Researcher: The starting design is a 69-residue minibinder, and its target is L-ectoine synthase from Gammaproteobacteria.

Target sequence: MLVKSIEGLKGTDDEVKDEGFVSRRLILAHDDMHYSVHDTEISANNELHMWYKHHFETVLITEGSGEIEDLGSGKTHELKPGVMYALNEHDKHILRAGKDGLRMTCVFYPALVGPETHQEDGSYPLYNREGEILEN

Starting design: GKGFTREELAEVVKDFKGAIEKLRQKNSKLSEEDFEEMERLLKLLEEDEDASSFERKMAVLEINEIIQK

Backbone model:
Amino acid sequence: MLVKSIEGLKGTDDEVKDEGFVSRRLILAHDDMHYSVHDTEISANNELHMWYKHHFETVLITEGSGEIEDLGSGKTHELKPGVMYALNEHDKHILRAGKDGLRMTCVFYPALVGPETHQEDGSYPLYNREGEILEN
Amino acid sequence: GKGFTREELAEVVKDFKGAIEKLRQKNSKLSEEDFEEMERLLKLLEEDEDASSFERKMAVLEINEIIQK
């Protein structure tokens, strides 16, 4: 049985901060659940252009407001607490936090391994289990 | 759901080809059966024009899951 708390992750190596977001790692690849679980905050008015080429992601919004634009359909969906979205088509998307930011629980299948940092085109790299990047 | 565009799928296939090559060279813990399964799935992505969007999505996830063994 694995038990963690978000409060217990704050200030540790499992709280990763990058420009415009914070990721708190609740379940990692080395926990052998085959998926990863993160508590994520997006800064107020921040915009993230993302493409998870090798994973599915499910997101439940827990705090704040914003929108997600599906670049495949051109549709935009409002985000507020209790809204869930799933990137079940490896969807290229734009995530926009409103003036109060966004907070969410994220589930990735298969698990994320490396840093939560994206490449310049918004894509997330392919990593092996040891966290080595496998794509050029 | 429409799944990958042609260009997106080509990029994913390129990523996996490079990854498989690196894993073979680095003497990974993956078995020959693991490599055979990844090659089968990659061939499905690259060559099977009758594959459904779901089959392609599952193939991508299965290759990545094998890589993470």
């Amino acid at each position: 049985m694995l038990v963690k708390s978000i409060e217990g992750l704050k200030g540790t190596d499992d709280e990763v901060k990058d420009e415009g977001f914070v990721s708190r790692r609740l379940i990692l690849a080395h926990d052998d659940m085959h998926y990863s679980v993160h508590d994520t905050e997006i800064s107020a008015n921040n915009e993230l252009h993302m493409w998870y080429k090798h994973h599915f992601e499910t997101v439940l919004i827990t705090e704040g407001s914003g929108e997600i634009e599906d670049l495949g359909s051109g549709k935009t969906h409002e985000l507020k607490p209790g809204v869930m979205y799933a990137l079940n088509e490896h969807d290229k998307h734009i995530l926009r936090a409103g003036k109060d930011g966004l907070r969410m629980t994220c589930v990735f299948y298969p698990a994320l391994v490396g840093p939560e940092t994206h490449q310049e085109d918004g894509s997330y790299p392919l990593y092996n289990r040891e966290g080595e990047i496998l794509e050029n | 759901g429409k799944g990958f565009t042609r260009e997106e799928l080509a990029e994913v296939v390129k990523d996996f080809k490079g990854a498989i090559e690196k894993l073979r060279q680095k003497n990974s813990k993956l078995s020959e059966e693991d490599f055979e399964e990844m090659e089968r799935l990659l061939k499905l992505l690259e060559e099977d024009e009758d594959a459904s969007s779901f089959e392609r999505k599952m193939a991508v996830l299965e290759i990545n899951e094998i890589i993470q063994k």

How does it sit?

Modeller: Mainly on its first and third helices, against a surface made largely of loops. Everything I say about structure and binding comes from computation, with no experimental measurement behind it.

In helix 1, the binder's Glu8 forms a salt bridge with the target's Lys92 and rests on Trp51. The binder's Asp15 pairs with the target's Lys53 and hydrogen-bonds to His54, while binder Phe16 lies against target His54 and Leu126. In helix 3, the binder's Leu61 nestles among the target's His55, Phe56, Tyr109 and Pro110, flanked by polar contacts from binder Lys57, Asn64, Glu65 and Gln68. Each mutant is compared with the template, meaning the best design so far.

Researcher: What does D15R do?

Modeller: The modelled interaction gets much weaker, and the mutant has no reliable placement on the target. The binder's Asp15 offers a short, negative side chain to the target's Lys53 and His54. Arginine is longer and positive, so it probably turns attraction to Lys53 into repulsion, even though the target's acidic Glu135 is nearby. The template keeps Asp15.

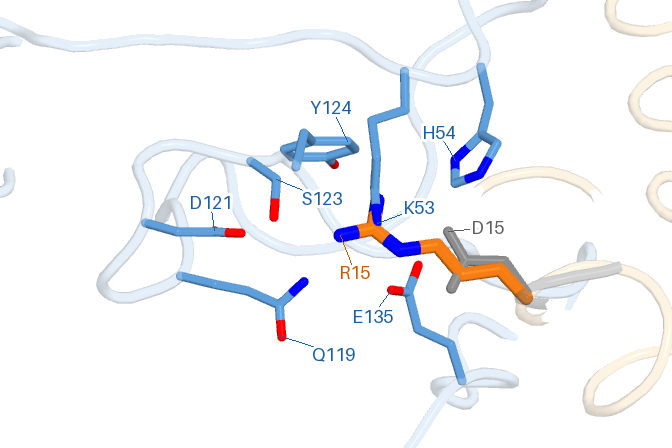
D15R overlaid on the earlier design's pose near target Lys53, His54, Asp121 and Glu135, with the old side chain gray, the new one orange and target residues blue. Dashes in these pictures mark polar contacts in a single prediction; the discussion ignores those that don't recur across predictions.

Researcher: And L61D, in helix 3?

Modeller: Computed binding goes down, and the pose becomes uncertain. The binder's Leu61 covers the rings of the target's His55, Phe56, Tyr109 and Pro110. Aspartate offers less nonpolar surface, and burying its charge there would cost it favorable contact with water, which likely explains the loss. Leucine stays.

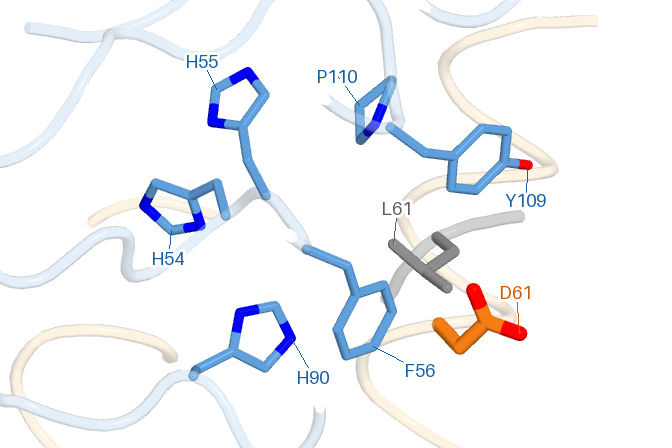
L61D beside target His55, Phe56, Tyr109 and Pro110.

Researcher: How does K2R+R6P+N27G fare?

Modeller: It outperforms the template in silico and takes its place. The binder's Lys2 only grazes the target's Glu89, whereas Arg2 rests against the target's Gly72. Binder positions 6 and 27 make no lasting contact before or after. Proline can suit the start of a helix and glycine a turn, so the benefit may lie in the binder's own shape, but no single change can be credited.

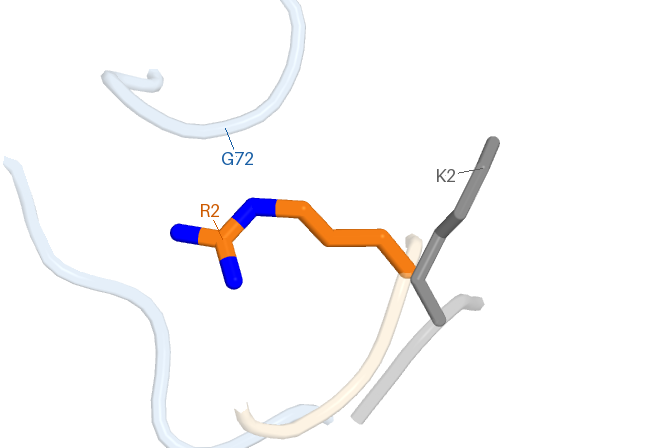
K2R next to target Gly72.

Researcher: What happens with K57S?

Modeller: The modelled interaction gets stronger, making this the new template. The binder's Lys57 lies against the target's Phe56, Glu89 and His90, with a salt bridge to Glu89 and a backbone hydrogen bond to His90. Serine gives up the salt bridge but still touches Phe56 and hydrogen-bonds to His90.

Farther along, binder Asn64 gains packing on target His54 and a hydrogen bond to His55, while binder Val12 and Val60 lose contact with target Lys53 and His90, respectively. A small polar residue may let helix 3 settle more comfortably, and an exposed salt bridge can be worth less than it looks.

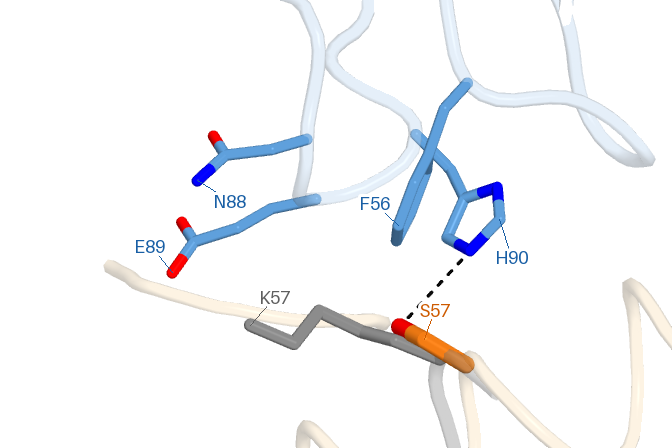
K57S with target Phe56, Asn88, Glu89 and His90.

Researcher: What about R2K+F4W+S57Q?

Modeller: Computed binding drops sharply, so none of these is kept. The binder's Lys2 just brushes the target's Gly72 and Glu89, and binder Trp4 sits on target His90 as phenylalanine does. The binder's Gln57 still touches the target's Phe56, but its hydrogen bond goes to the backbone of Asn88 instead of His90. That fits a preference for a short side chain at 57, though either of the other changes could contribute.

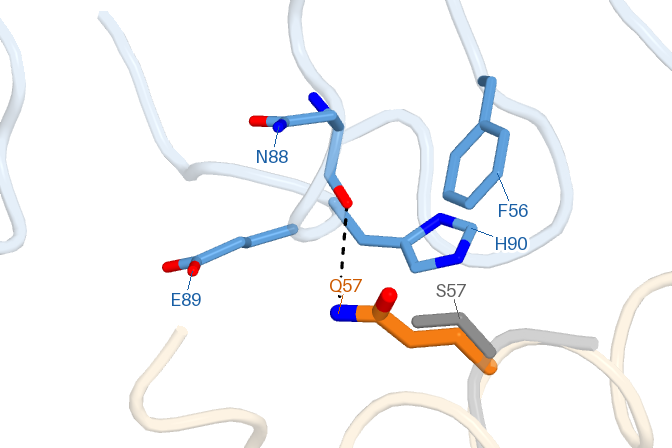
S57Q with target Phe56, Asn88, Glu89 and His90.

Researcher: Does K14N make a difference?

Modeller: Computed binding is essentially unchanged. The binder's position 14 is in helix 1, but neither lysine nor asparagine there engages the target consistently. Binder Val12 regains target Lys53 and binder Asn64 loses its packing on target His54, with no clear net effect. The template stays as it is.

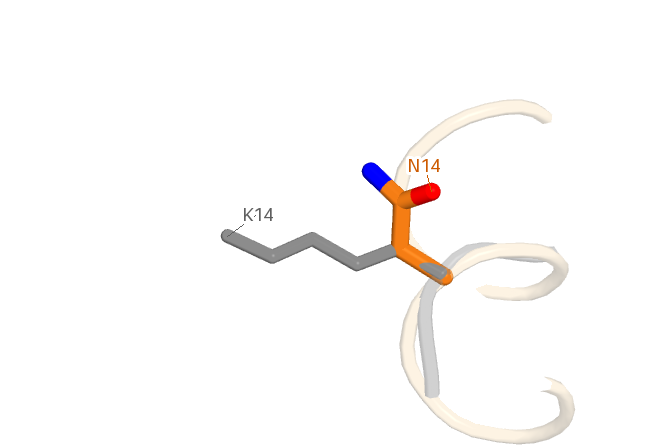
K14N, with no target residue near enough to be drawn.

Researcher: Next is G3R+F4T+K26R.

Modeller: That mutant badly underperforms in silico, with no trustworthy binding pose. In the template, binder Gly3 skims target Glu89, binder Phe4 packs against target His90, and binder Lys26 pairs with target Glu132. Arginine preserves the charge at 26, so lost flexibility at 3 or the missing ring at 4 seems a likelier cause, but they can't be separated. All are dropped.

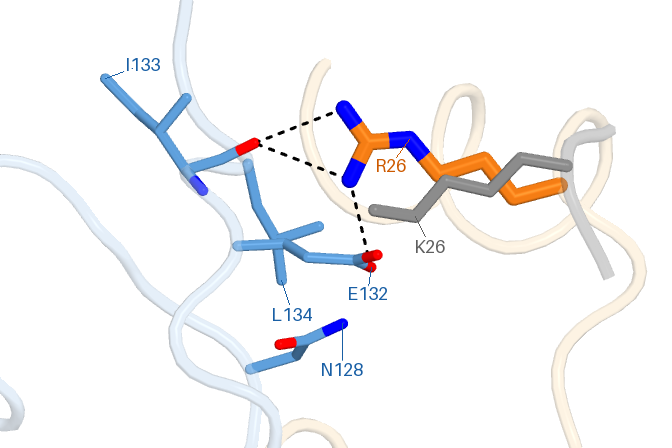
K26R near target Asn128, Glu132, Ile133 and Leu134.

Researcher: And G3V+N64I+Q68E?

Modeller: The modelled interaction becomes far weaker, and where the binder would sit is unclear. Binder Asn64 hydrogen-bonds to the target's His54 backbone and to His55, which isoleucine's side chain cannot do. Binder Gln68 bonds to the backbone of target Ala111, and glutamate lacks its amide donor. Valine also restricts the loop at binder position 3. Any of these could matter, and the template retains the old residues.

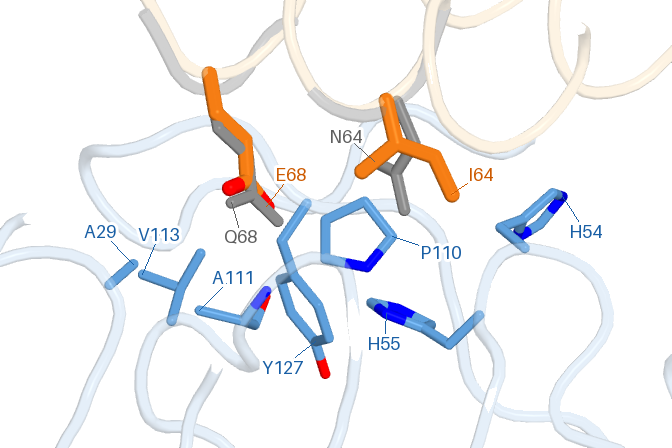
N64I and Q68E overlaid on the earlier design's pose, near target His54, His55, Pro110, Ala111 and Val113.

Researcher: What comes of F4Q+D15L+E65Q?

Modeller: A steep fall in computed binding, with no dependable pose. The binder loses the Phe4 ring that lies on target His90, and Leu15 cannot reproduce aspartate's polar bonds to target Lys53 and His54. Gln65 removes the charge from a binder residue that hydrogen-bonds to target His34 and Tyr109. These losses may add up, and none of the changes goes forward.

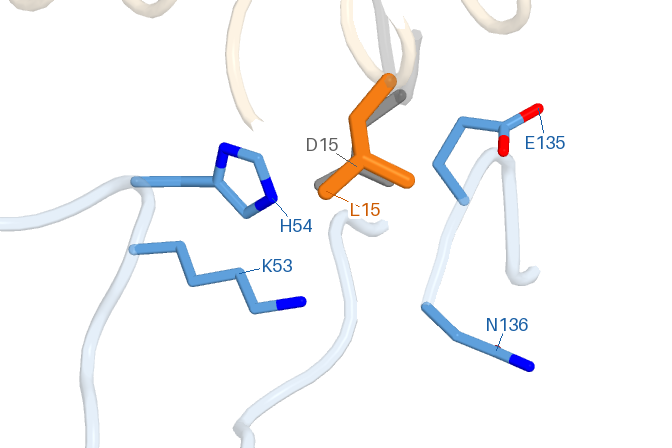
D15L beside target Lys53, His54, Glu135 and Asn136.

Researcher: How about L42A, in helix 2?

Modeller: It underperforms the template in silico, so leucine is retained. The contacts don't explain this, since binder position 42 has no stable contact with the target either way. Leucine may support the packing between the binder's helices, which alanine would loosen.

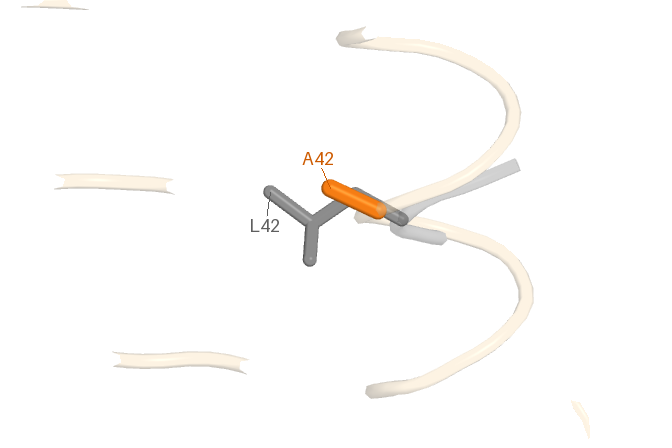
L42A, with no target residue within drawing range.

Researcher: What does K26L+S52T+E62R give?

Modeller: Computed binding goes up, and this mutant becomes the template. The binder's Leu26 gives up lysine's salt bridge to target Glu132 and only lightly touches Glu132 and Leu134. Binder positions 52 and 62 have no steady target partner before or after.

Elsewhere, the binder's Phe4, Val12 and Ser57 gain packing on the target's Trp51, Lys53 and His90, respectively. Binder Asn64 loses its packing on target His54 and its bond to His55, and binder Glu65 stops packing on target Tyr109. A subtle reseating may be responsible, but I can't assign it to one change.

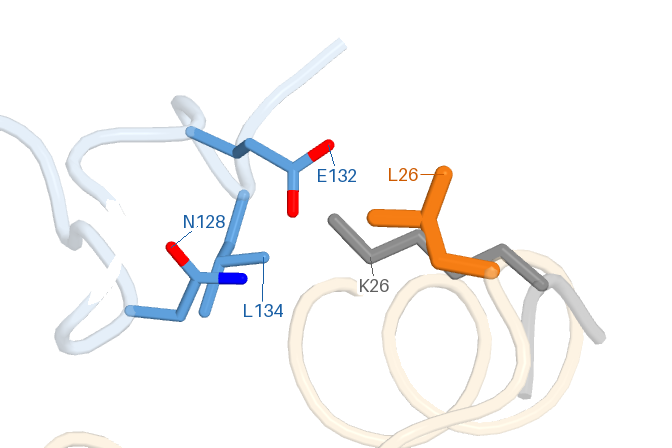
K26L near target Asn128, Glu132 and Leu134.

Researcher: And E8Q+E65Q+I67F?

Modeller: The modelled interaction weakens greatly, and the template stands. Binder Gln8 stays on target Trp51 but loses Lys92, salt bridge included. Binder Gln65 keeps the hydrogen bond to target Tyr109 but loses the one to His34. Binder Phe67 packs against target Leu126 and Leu134, which isoleucine hardly reaches, and the binder's N-terminal loop rearranges its bonds to target Glu89. Plausibly the new packing cannot repay the loss of the acidic groups, though the bulky ring could itself be a problem.

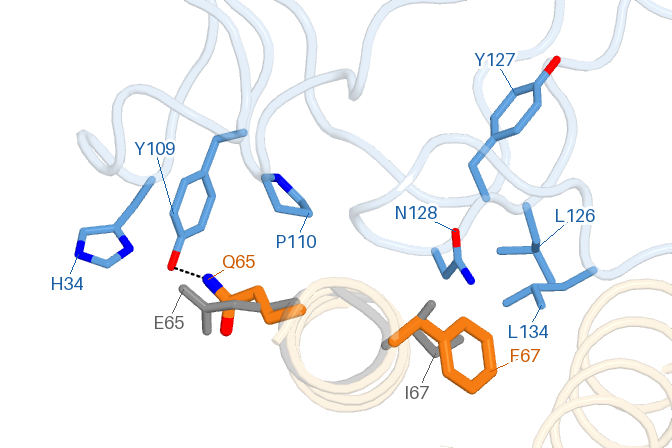
I67F and E65Q with target His34, Tyr109, Pro110, Leu126 and Leu134.

Researcher: What about E8K+E65D+K69L?

Modeller: In silico it falls far below the template and finds no convincing pose. Lysine at binder position 8 would put a positive charge beside the target's Lys92. Aspartate at binder position 65 keeps the charge but may be too short to reach target His34 and Tyr109. The binder's Lys69 has only a glancing contact with target Arg129, so I suspect the other changes more. None is adopted.

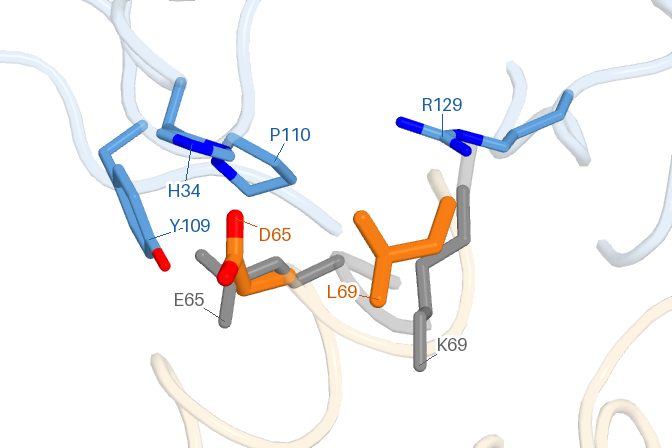
E65D and K69L near target His34, Tyr109, Pro110 and Arg129.

Researcher: How does F4M+D15L+L26F do?

Modeller: Computed binding goes down a long way, and the docking is unresolved. Methionine replaces the binder ring that lies on target Trp51 and His90, while phenylalanine adds bulk at binder position 26, on the fringe. Binder Leu15 again cannot pair with target Lys53, a plausible cause shared with the earlier D15L mutant, although both also alter Phe4. The template is unchanged.

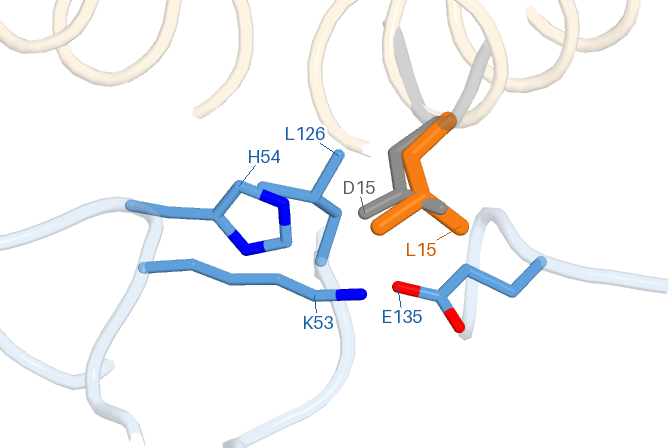
D15L overlaid on the earlier design's pose, near target Lys53, His54, Leu126 and Glu135.

Researcher: What is the effect of F16L?

Modeller: The modelled interaction gets weaker. The binder's Phe16 spans the target's His54 and Leu126, whereas leucine loses His54 and scarcely reaches Leu126. Binder Glu65 regains packing on target Tyr109, apparently without compensating. This spot seems to need the ring's breadth as well as its nonpolar character, so Phe16 stays.

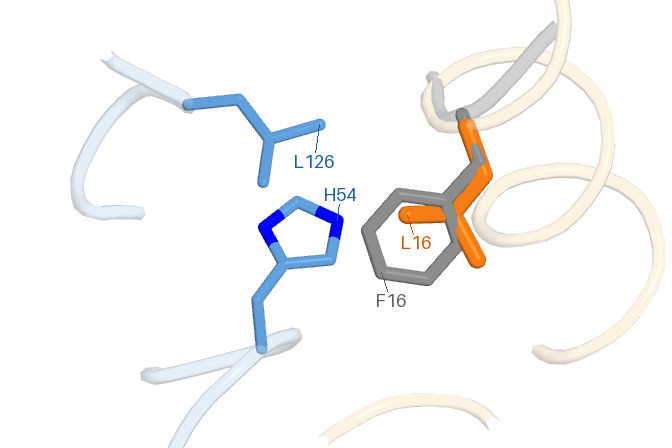
F16L with target His54 and Leu126.

Researcher: And D15E?

Modeller: It underperforms by a wide margin in silico and is not kept. The binder's Glu15 preserves the salt bridge to target Lys53 and the hydrogen bond to His54. However, it no longer packs on His54, lies against the target's Glu135 and brings its charge near the target's Asp121. The extra methylene probably spoils a close fit between acidic neighbors, so the right charge alone seems insufficient.

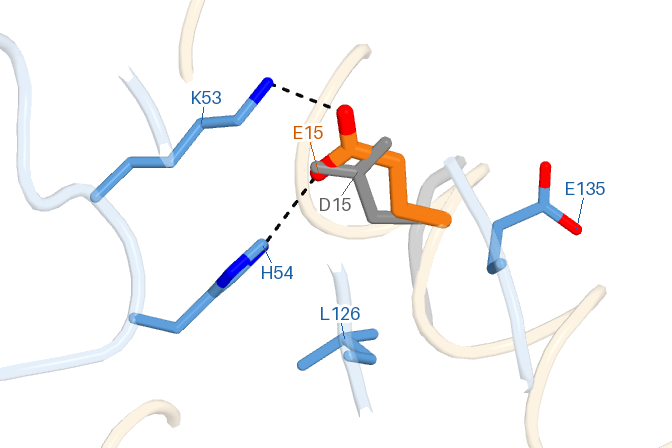
D15E with target Lys53, His54, Leu126 and Glu135.

Researcher: Which design comes out best overall?

Modeller: The one carrying K2R+R6P+K26L+N27G+S52T+K57S+E62R. Its computed binding is far stronger than the starting design's, and its interface is predicted with confidence.

Final design: GRGFTPEELAEVVKDFKGAIEKLRQLGSKLSEEDFEEMERLLKLLEEDEDATSFERSMAVLRINEIIQK

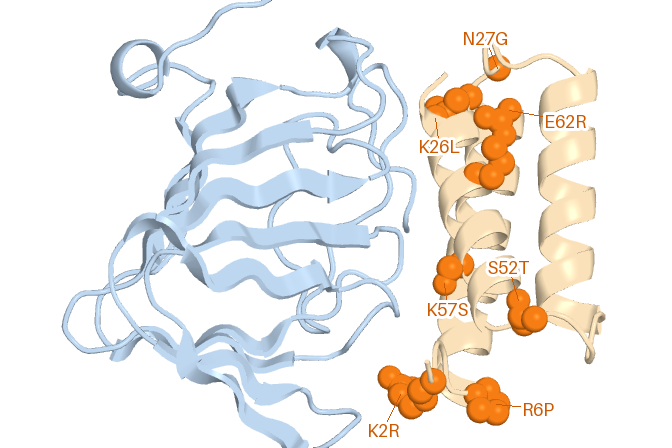
The final complex, with the target pale blue, the binder pale orange and side chains that differ from the start as orange spheres.

Researcher: So what does this target want from a binder?

Modeller: The predictions favor a close fit around the target's stretch from Lys53 to Phe56. Single changes give the clearest guidance for the binder: aspartate at 15 for target Lys53 and His54, an aromatic ring at 16 for His54 and Leu126, a small polar serine at 57 by His90, and a nonpolar leucine at 61 against Phe56, Tyr109 and Pro110. Binder Leu42 is also worth keeping, perhaps for the fold.

Less certainly, because the changes come in groups, they favor binder Phe4 on target Trp51 and His90, Glu8 for target Lys92, Glu65 for target His34 and Tyr109, and amides at binder positions 64 and 68 for the target's backbone. The binder's salt bridges from 26 and 57 appear dispensable. The predictions argue against lengthening or reversing the charged side chain at 15, putting an acid at 61, and shrinking the side chains at 16 or 42.